User: How does a nanobody grip a surface where charged arginines sit among leucines, valines and a tryptophan? That is the problem at this site on UPF0102 protein GCM10011594_07620, from Actinomycetota.

Target sequence: MTATTDELGRRGEDLAVGFLERQGLVVISRNWRCREGEIDVVATDGIDQVVFCEVKTRSGTGFGTPAESVTPDKRRRLRRLAQLYLSQHVDRWVRVRFDVVAVLCRPGVPPTVEHVRAAF

Starting nanobody: QVQLQESGGGLVQAGGSLRLSCAASGNISSLDQMGWYRQAPGKEREFVAGINGLGAKYYADSVKGRFTISRDNAKNTVYLQMNSLKPEDTAVYYCAVFLFTGGRGGGRDDYWGQGTQVTVSS

Modelled complex:
């Protein structure tokens, strides 16, 4: 059970990263961790914007939109984690954006990716 | 839409101080990024100071230790306290707000003030 969940998460993240890179973003960190939590993907436009991306991977029928699946508490945590990331890894003024990438991996069908830019 | 009202510019002698204010109105939140830029004649607009939605402050190297940015979230106002002013600080100072709209089709909207002149005489 746990191994299957880990495999789905890794596949979803790989698909999300590939999608983001095809959008012209450069992924600069995956699964960045600190005492307070984890950021799934950190990317940049290569100019002046840093994108913090939450990846949501599902294998069955979901509810709501991808952006709605990130709770207010999770949004607050991601914002705090983003500040910690910036304080440790970015020493210049950058613009900050939070995205959601939803990956639906259903058995027997090609996976689908939905990207909500500036989701919150 | 966001509207920005800048104030506090003027003429000051070298070594003096000024405090710039930028009041933002419209659809803005405490999480949006606000900052100050400046443009001297014949030069490109350059970053001076910024404060992100989480309260972290950033400064250009040329103003570190002399300028302090702060934000009053209740008034949606950002301030730039400029101390130990030098003639090279002479410029038009612009307030900027960078919004990230959420949901479908979200993106970034940049809003700029009209600018306020700061002149530092030697």
């Amino acid at each position: 059970m746990t191994a299957t969940t880990d495999e789905l998460g890794r596949r979803g993240e790989d698909l999300a990263v590939g999608f983001l890179e095809r959008q012209g973003l450069v992924v600069i960190s995956r699964n960045w961790r600190c005492r307070e939590g984890e950021i799934d993907v950190v990317a940049t436009d290569g100019i002046d914007q840093v994108v913090f991306c939450e990846v949501k991977t599902r294998s069955g029928t979901g509810f709501g939109t991808p952006a709605e699946s990130v709770t207010p508490d999770k949004r607050r945590r991601l914002r705090r984690l983003a500040q910690l990331y910036l304080s440790q890894h970015v020493d210049r003024w950058v613009r900050v954006r939070f995205d959601v990438v939803a990956v639906l991996c259903r058995p027997g069908v090609p996976p689908t990716v939905e990207h909500v830019r500036a989701a919150f | 839409q966001v509207q920005l009202q800048e104030s506090g510019g003027g003429l000051v002698q070298a070594g003096g101080s000024l405090r710039l204010s930028c009041a933002a109105s419209g659809n803005i939140s405490s999480l949006d990024q606000m900052g100050w830029y400046r443009q001297a004649p014949g030069k490109e607009r350059e970053f001076v100071a910024g404060i992100n939605g989480l309260g972290a402050k950033y400064y250009a190297d040329s103003v570190k230790g002399r300028f302090t940015i702060s934000r009053d979230n209740a008034k949606n106002t950002v301030y730039l306290q400029m101390n130990s002013l030098k003639p090279e600080d002479t410029a038009v100072y612009y307030c900027a707000v960078f919004l990230f709209t959420g949901g479908r089709g979200g993106g970034r909207d940049d809003y700029w003030g009209q600018g306020t002149q700061v002149t530092v005489s030697s």

Model: Nonpolar groups gain from burial, while polar groups need partners to replace the water they lose. Every structure and binding effect described here is computed, not measured. Numbering is sequential along each chain, not by an antibody scheme. Each mutant is compared with the baseline, the best design so far.

User: What does L54I do, in CDR2?

Model: The calculation has no real preference, so the baseline stays. Neither the starting nanobody nor this mutant settles into a reliable pose, leaving no contacts to interpret.

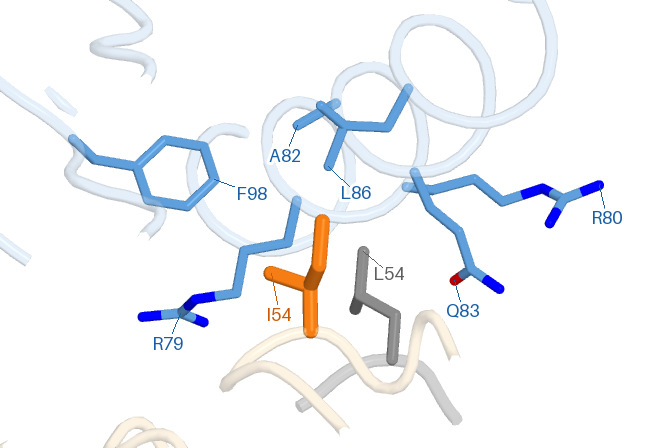
L54I near target Arg79, Arg80, Ala82, Gln83, Leu86 and Phe98, with the old side chain gray, the new one orange and target residues blue. Only one of the repeated predictions is pictured each time, with dashes for its possible hydrogen bonds; some don't hold up in repeat predictions, and the text doesn't count them.

User: And G35S in CDR1 with G53Q in CDR2?

Model: The pair is favored by the calculation and becomes the baseline. A credible pose emerges, with binder Ser35 against target Trp93 and binder Gln53 against target Val96. Replacing glycines adds surface and restricts the backbone, which may help, but neither substitution can be credited alone.

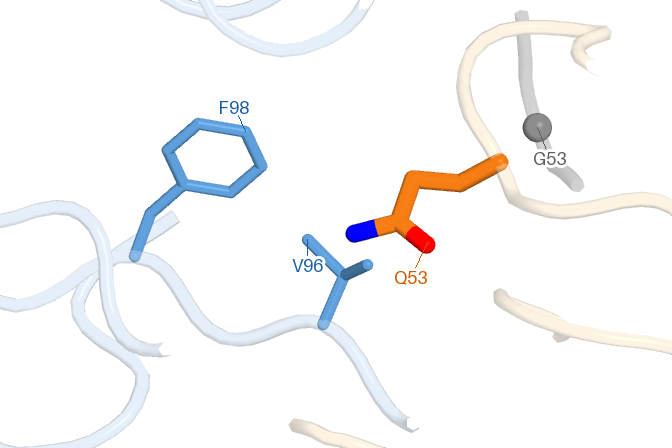
G53Q with target Val96 and Phe98.

User: What about I28T, in CDR1?

Model: Predicted affinity increases sharply, and Thr28 is carried forward. Neither isoleucine nor threonine keeps hold of the target here. The gains lie elsewhere: binder Asp32 packs against target Arg79 and forms a salt bridge with it, and binder Asn52 hydrogen-bonds to target Gln83. The more polar threonine may change how the loop sits, but that is an inference.

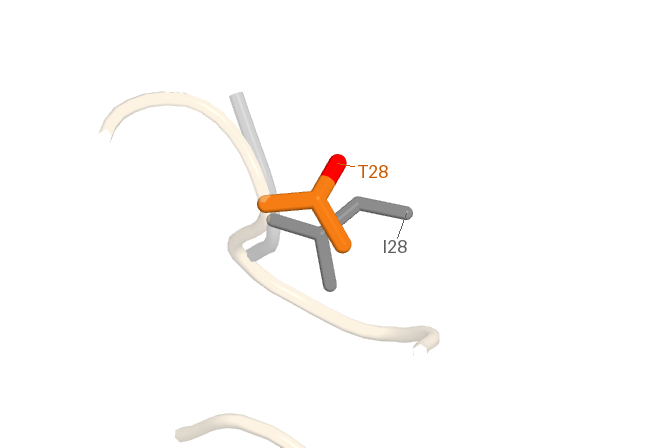
I28T, with the old binder overlaid on the new pose and no target residue near enough to draw.

User: How does G106S fare, in CDR3?

Model: It is level by the score and is not kept. Binder Gly106 only grazes target Arg117, and serine finds no lasting partner for its hydroxyl.

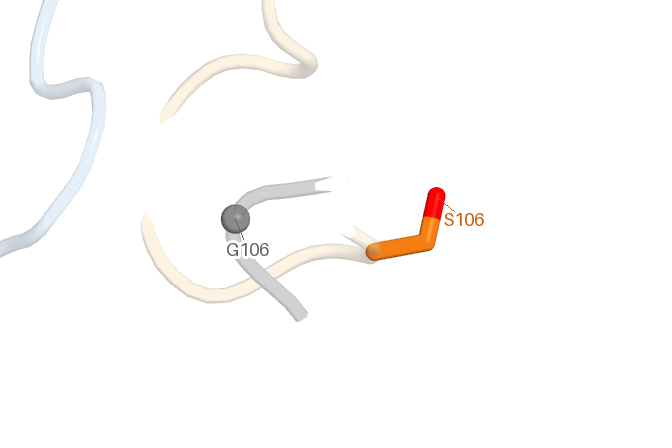
G106S, with the old binder overlaid on the new pose and no target residue within drawing range.

User: What happens with N52L, in CDR2?

Model: This mutant is superior by the score and becomes the baseline. Binder Asn52 lies against target Gln83 and hydrogen-bonds to it, whereas leucine rests on target Leu86, a nonpolar match that plausibly helps.

The pose also shifts. Binder Asp32 leaves target Arg79 to hydrogen-bond with Gln83 through both backbone and side chain. Binder Tyr37 gains a hydrogen bond to target Trp93, and binder Phe100 loses contact with target Gln49. A design can thus give up a salt bridge and still come out ahead.

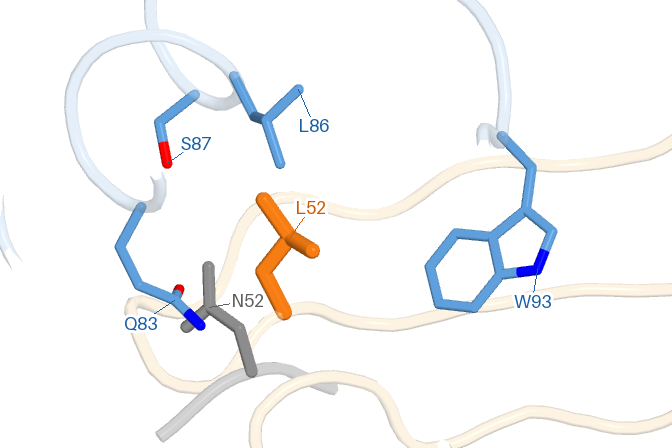
N52L with target Gln83, Leu86, Ser87 and Trp93.

User: And L52W, at the same position?

Model: Predicted affinity decreases, so Leu52 stays. Tryptophan reaches beyond target Leu86 to Gln83, Trp93 and Val96, and the pose moves. The Asp32 salt bridge and Phe100 contact return, and binder Ser35 hydrogen-bonds to target Trp93, but the hydrogen bonds from binder Asp32 and Tyr37 disappear. The position seems to suit a medium-sized nonpolar group, with the large ring touching more residues but perhaps fitting less well.

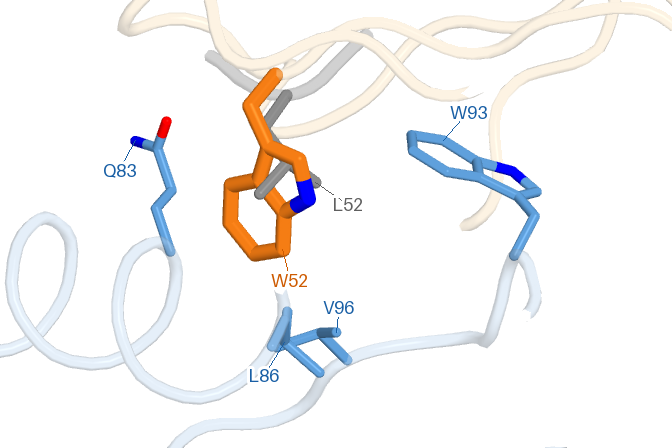
L52W with target Gln83, Leu86, Trp93 and Val96, the old binder overlaid on the new pose.

User: What comes of A56L in CDR2 with T101Y in CDR3?

Model: Predicted affinity is essentially unchanged, and neither is kept. Binder Ala56 touches target Ser87, and leucine extends that to Gln83 and Leu86. Binder position 101 stays peripheral, brushing target Arg79 as threonine and Ala118 as tyrosine.

In the shifted pose, binder Asp32 regains its salt bridge, and binder Gln33 meets target Arg95 and hydrogen-bonds to the Val96 backbone. The Asp32 and Tyr37 hydrogen bonds are lost, so gains and losses may cancel.

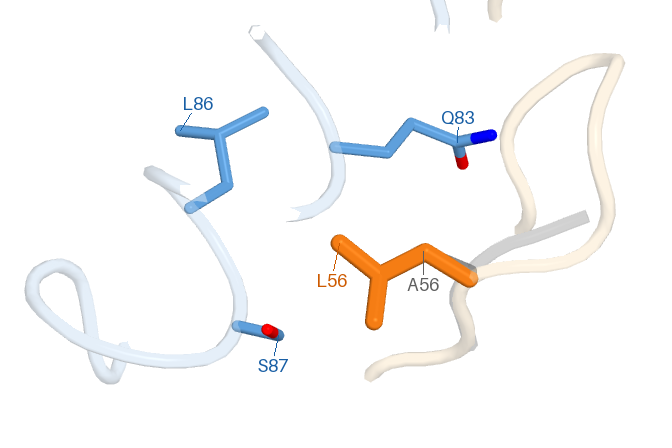
A56L with target Gln83, Leu86 and Ser87, the old binder overlaid on the new pose.

User: What does L54I do on the present baseline?

Model: Here the calculation favors it, and Ile54 is carried forward. Both isomers sit against target Gln83 and Leu84, but with isoleucine the binder backbone also hydrogen-bonds to Gln83. The pose adjusts: binder Ser30 hydrogen-bonds to target Arg79, and binder Asp32 packs and pairs with that arginine, at the cost of the Asp32 and Tyr37 hydrogen bonds.

Isoleucine branches nearer the backbone and may hold the loop in a useful shape. Its earlier lack of effect suggests that this matters only once the nanobody has a defined pose.

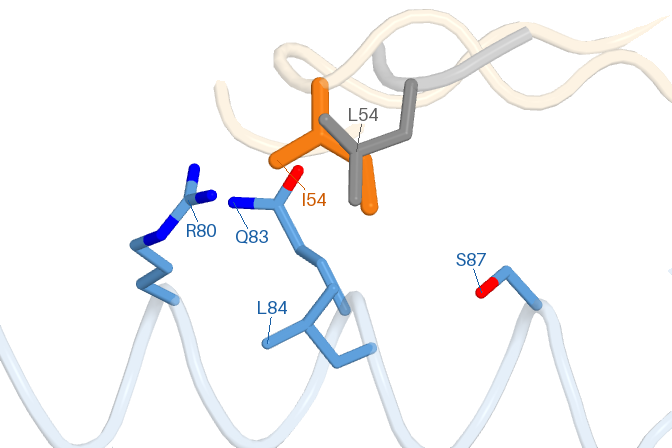
L54I with target Arg80, Gln83, Leu84 and Ser87.

User: And I54N?

Model: That mutant is inferior by the score, so Ile54 remains. Asparagine keeps the backbone hydrogen bond and adds one to the backbone of target Gln83, but loses the packing on Gln83 and Leu84. Binder Asp32 loses packing on target Arg79 and Gln83, and binder Gln33 on Val96. Binder Phe100 now lies against Arg79 and Gln83, and the Tyr37 hydrogen bond returns. The extra polar contacts apparently cannot replace a nonpolar side chain against this helix.

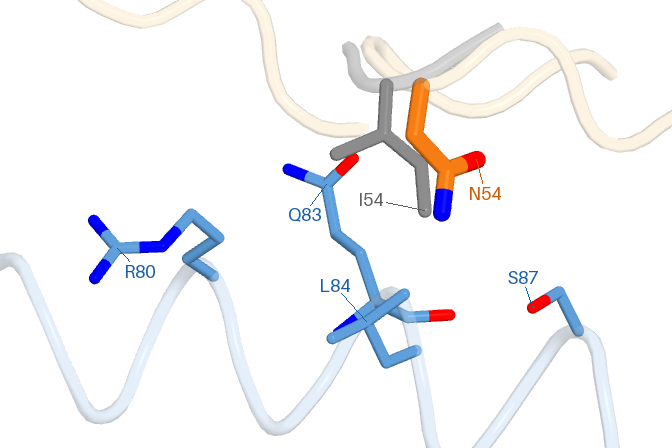
I54N with target Arg80, Gln83, Leu84 and Ser87.

User: How about Y58W, in CDR2?

Model: The score barely separates them, and Tyr58 stays. Both rings lie against target Asp91, Arg92 and Trp93. Tyrosine hydrogen-bonds to the backbone of target Leu86, while tryptophan bonds to that of Val90 and also touches Leu86 and Ser87. Binder Ser30 loses its bond to target Arg79. Either aromatic seems able to supply a flat face and a hydrogen-bond donor.

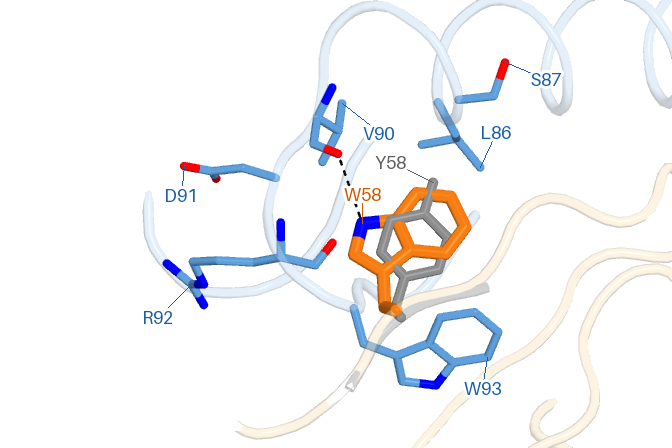
Y58W with target Leu86, Ser87, Val90, Asp91, Arg92 and Trp93.

User: What of Q53Y together with G106F?

Model: The calculation is indifferent, so the baseline holds. Binder residue 53 hydrogen-bonds to target Gln83 through its backbone, which tyrosine does just as glutamine does. Binder Gly106 skims target Arg117 and Ala118, and phenylalanine makes no persistent contact.

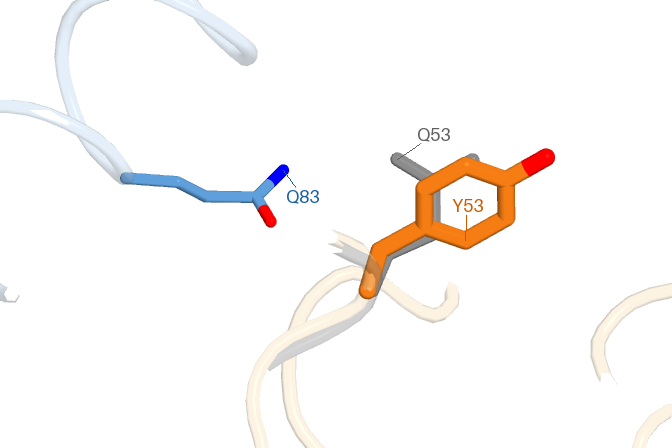
Q53Y with target Gln83.

User: And M34I with S35I, both in CDR1?

Model: They are strongly disfavored by the calculation and are dropped. Before and after, binder residue 34 hardly reaches target Trp93, while residue 35 rests on it. Elsewhere, binder Ser30 loses its bond to target Arg79, and binder Asp32 loses packing on Arg79 and Gln83 while gaining a hydrogen bond to Gln83. Binder Phe100 picks up target Arg79 and Phe98.

Ile35 may crowd the tryptophan, or Ile34 may disturb the nanobody core, where this position usually points. The pair cannot distinguish those explanations.

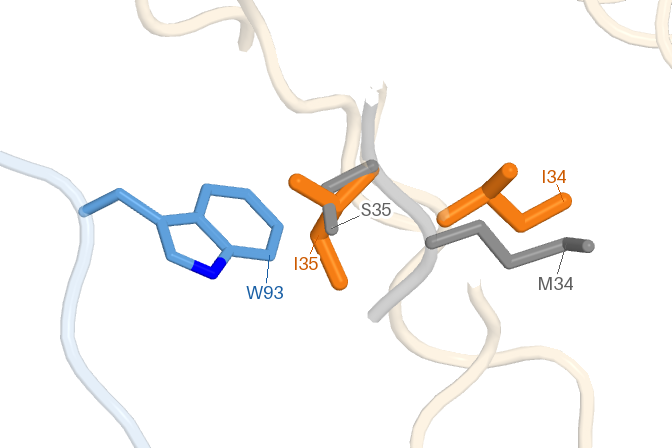
S35I and M34I with target Trp93.

User: What does G105H do, in CDR3?

Model: Predicted affinity hardly moves, and Gly105 stays. The glycine's faint contact with target Arg117 disappears, and histidine finds no steady replacement.

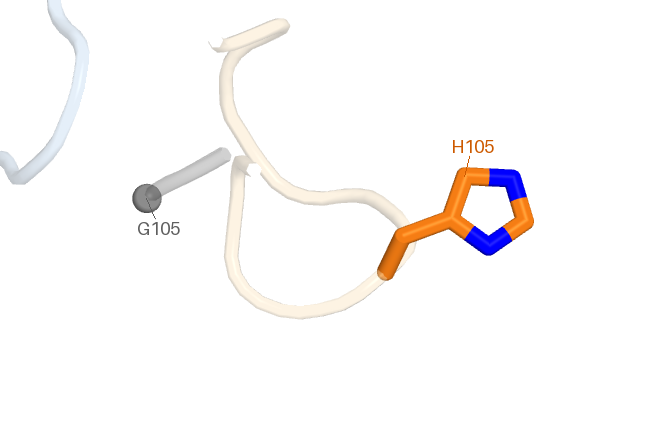
G105H, with the old binder overlaid on the new pose and no target residue close enough to show.

User: What about S35D with D110E, the latter in CDR3?

Model: This mutant is far inferior by the score and is discarded. In the baseline, binder Ser35 lies against target Trp93 and binder Asp110 forms a salt bridge with target Arg95. The mutant has no dependable pose. Burying a carboxylate beside tryptophan could be costly, and the longer glutamate could misalign the salt bridge, but neither is tested alone.

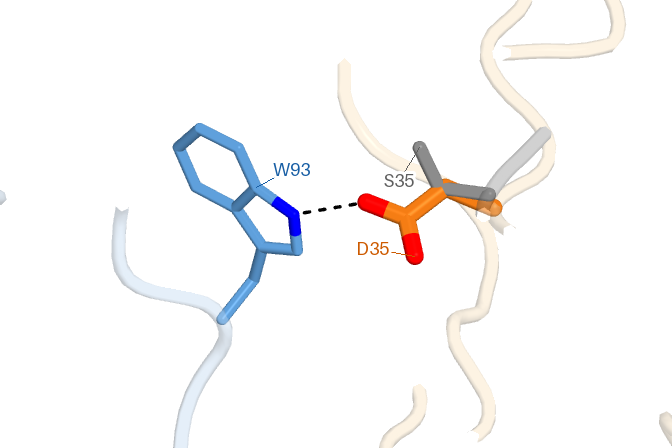
S35D with target Trp93.

User: And G106A?

Model: It is neither favored nor disfavored, so Gly106 stays. Alanine brushes target Arg117 and Ala118 as glycine does, and binder Ser30 loses its bond to target Arg79. Like serine and phenylalanine here, it seems to have little to grip.

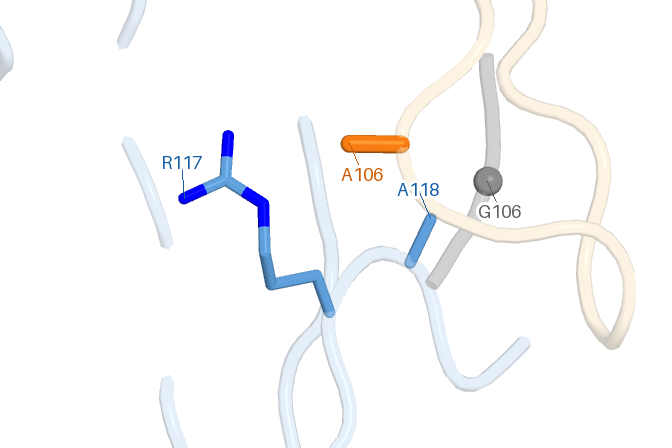
G106A with target Arg117 and Ala118.

User: Which design is best overall, and what does this target want?

Model: The best carries I28T, G35S, N52L, G53Q and L54I. It is far superior to the start by the score, and its interface is predicted with confidence.

Final nanobody: QVQLQESGGGLVQAGGSLRLSCAASGNTSSLDQMSWYRQAPGKEREFVAGILQIGAKYYADSVKGRFTISRDNAKNTVYLQMNSLKPEDTAVYYCAVFLFTGGRGGGRDDYWGQGTQVTVSS

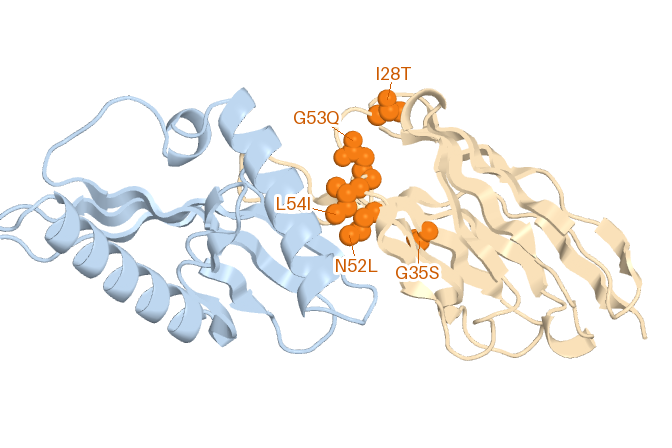
The whole final complex, with the target pale blue, the binder pale orange and side chains that differ from the start as orange spheres.

Along the target helix, the predictions favor medium-sized nonpolar side chains: binder Leu52 against Gln83, Leu86 and Trp93, and binder Ile54 against Gln83 and Leu84. The backbone of binder residues 53 and 54 hydrogen-bonds to target Gln83. Binder Gln33, Ser35, Phe47 and Tyr58 surround target Trp93, with either tyrosine or tryptophan accepted at 58.

Acidic binder residues meet the target's arginines, Asp32 at Arg79 and Asp110 at Arg95. Binder Phe98 also packs against Arg95, and binder Phe100 covers target Gln49, Val96 and Arg97. Threonine is much preferred to isoleucine at binder position 28, despite making no steady contact.

The predictions argue against tryptophan or asparagine at binder position 52 and asparagine at 54. Small, neutral serine is the safest choice at 35, although the unfavorable isoleucine and aspartate each come with a second substitution. Larger side chains at 105 and 106 bring no predicted gain, and additional contacts alone do not make a design better.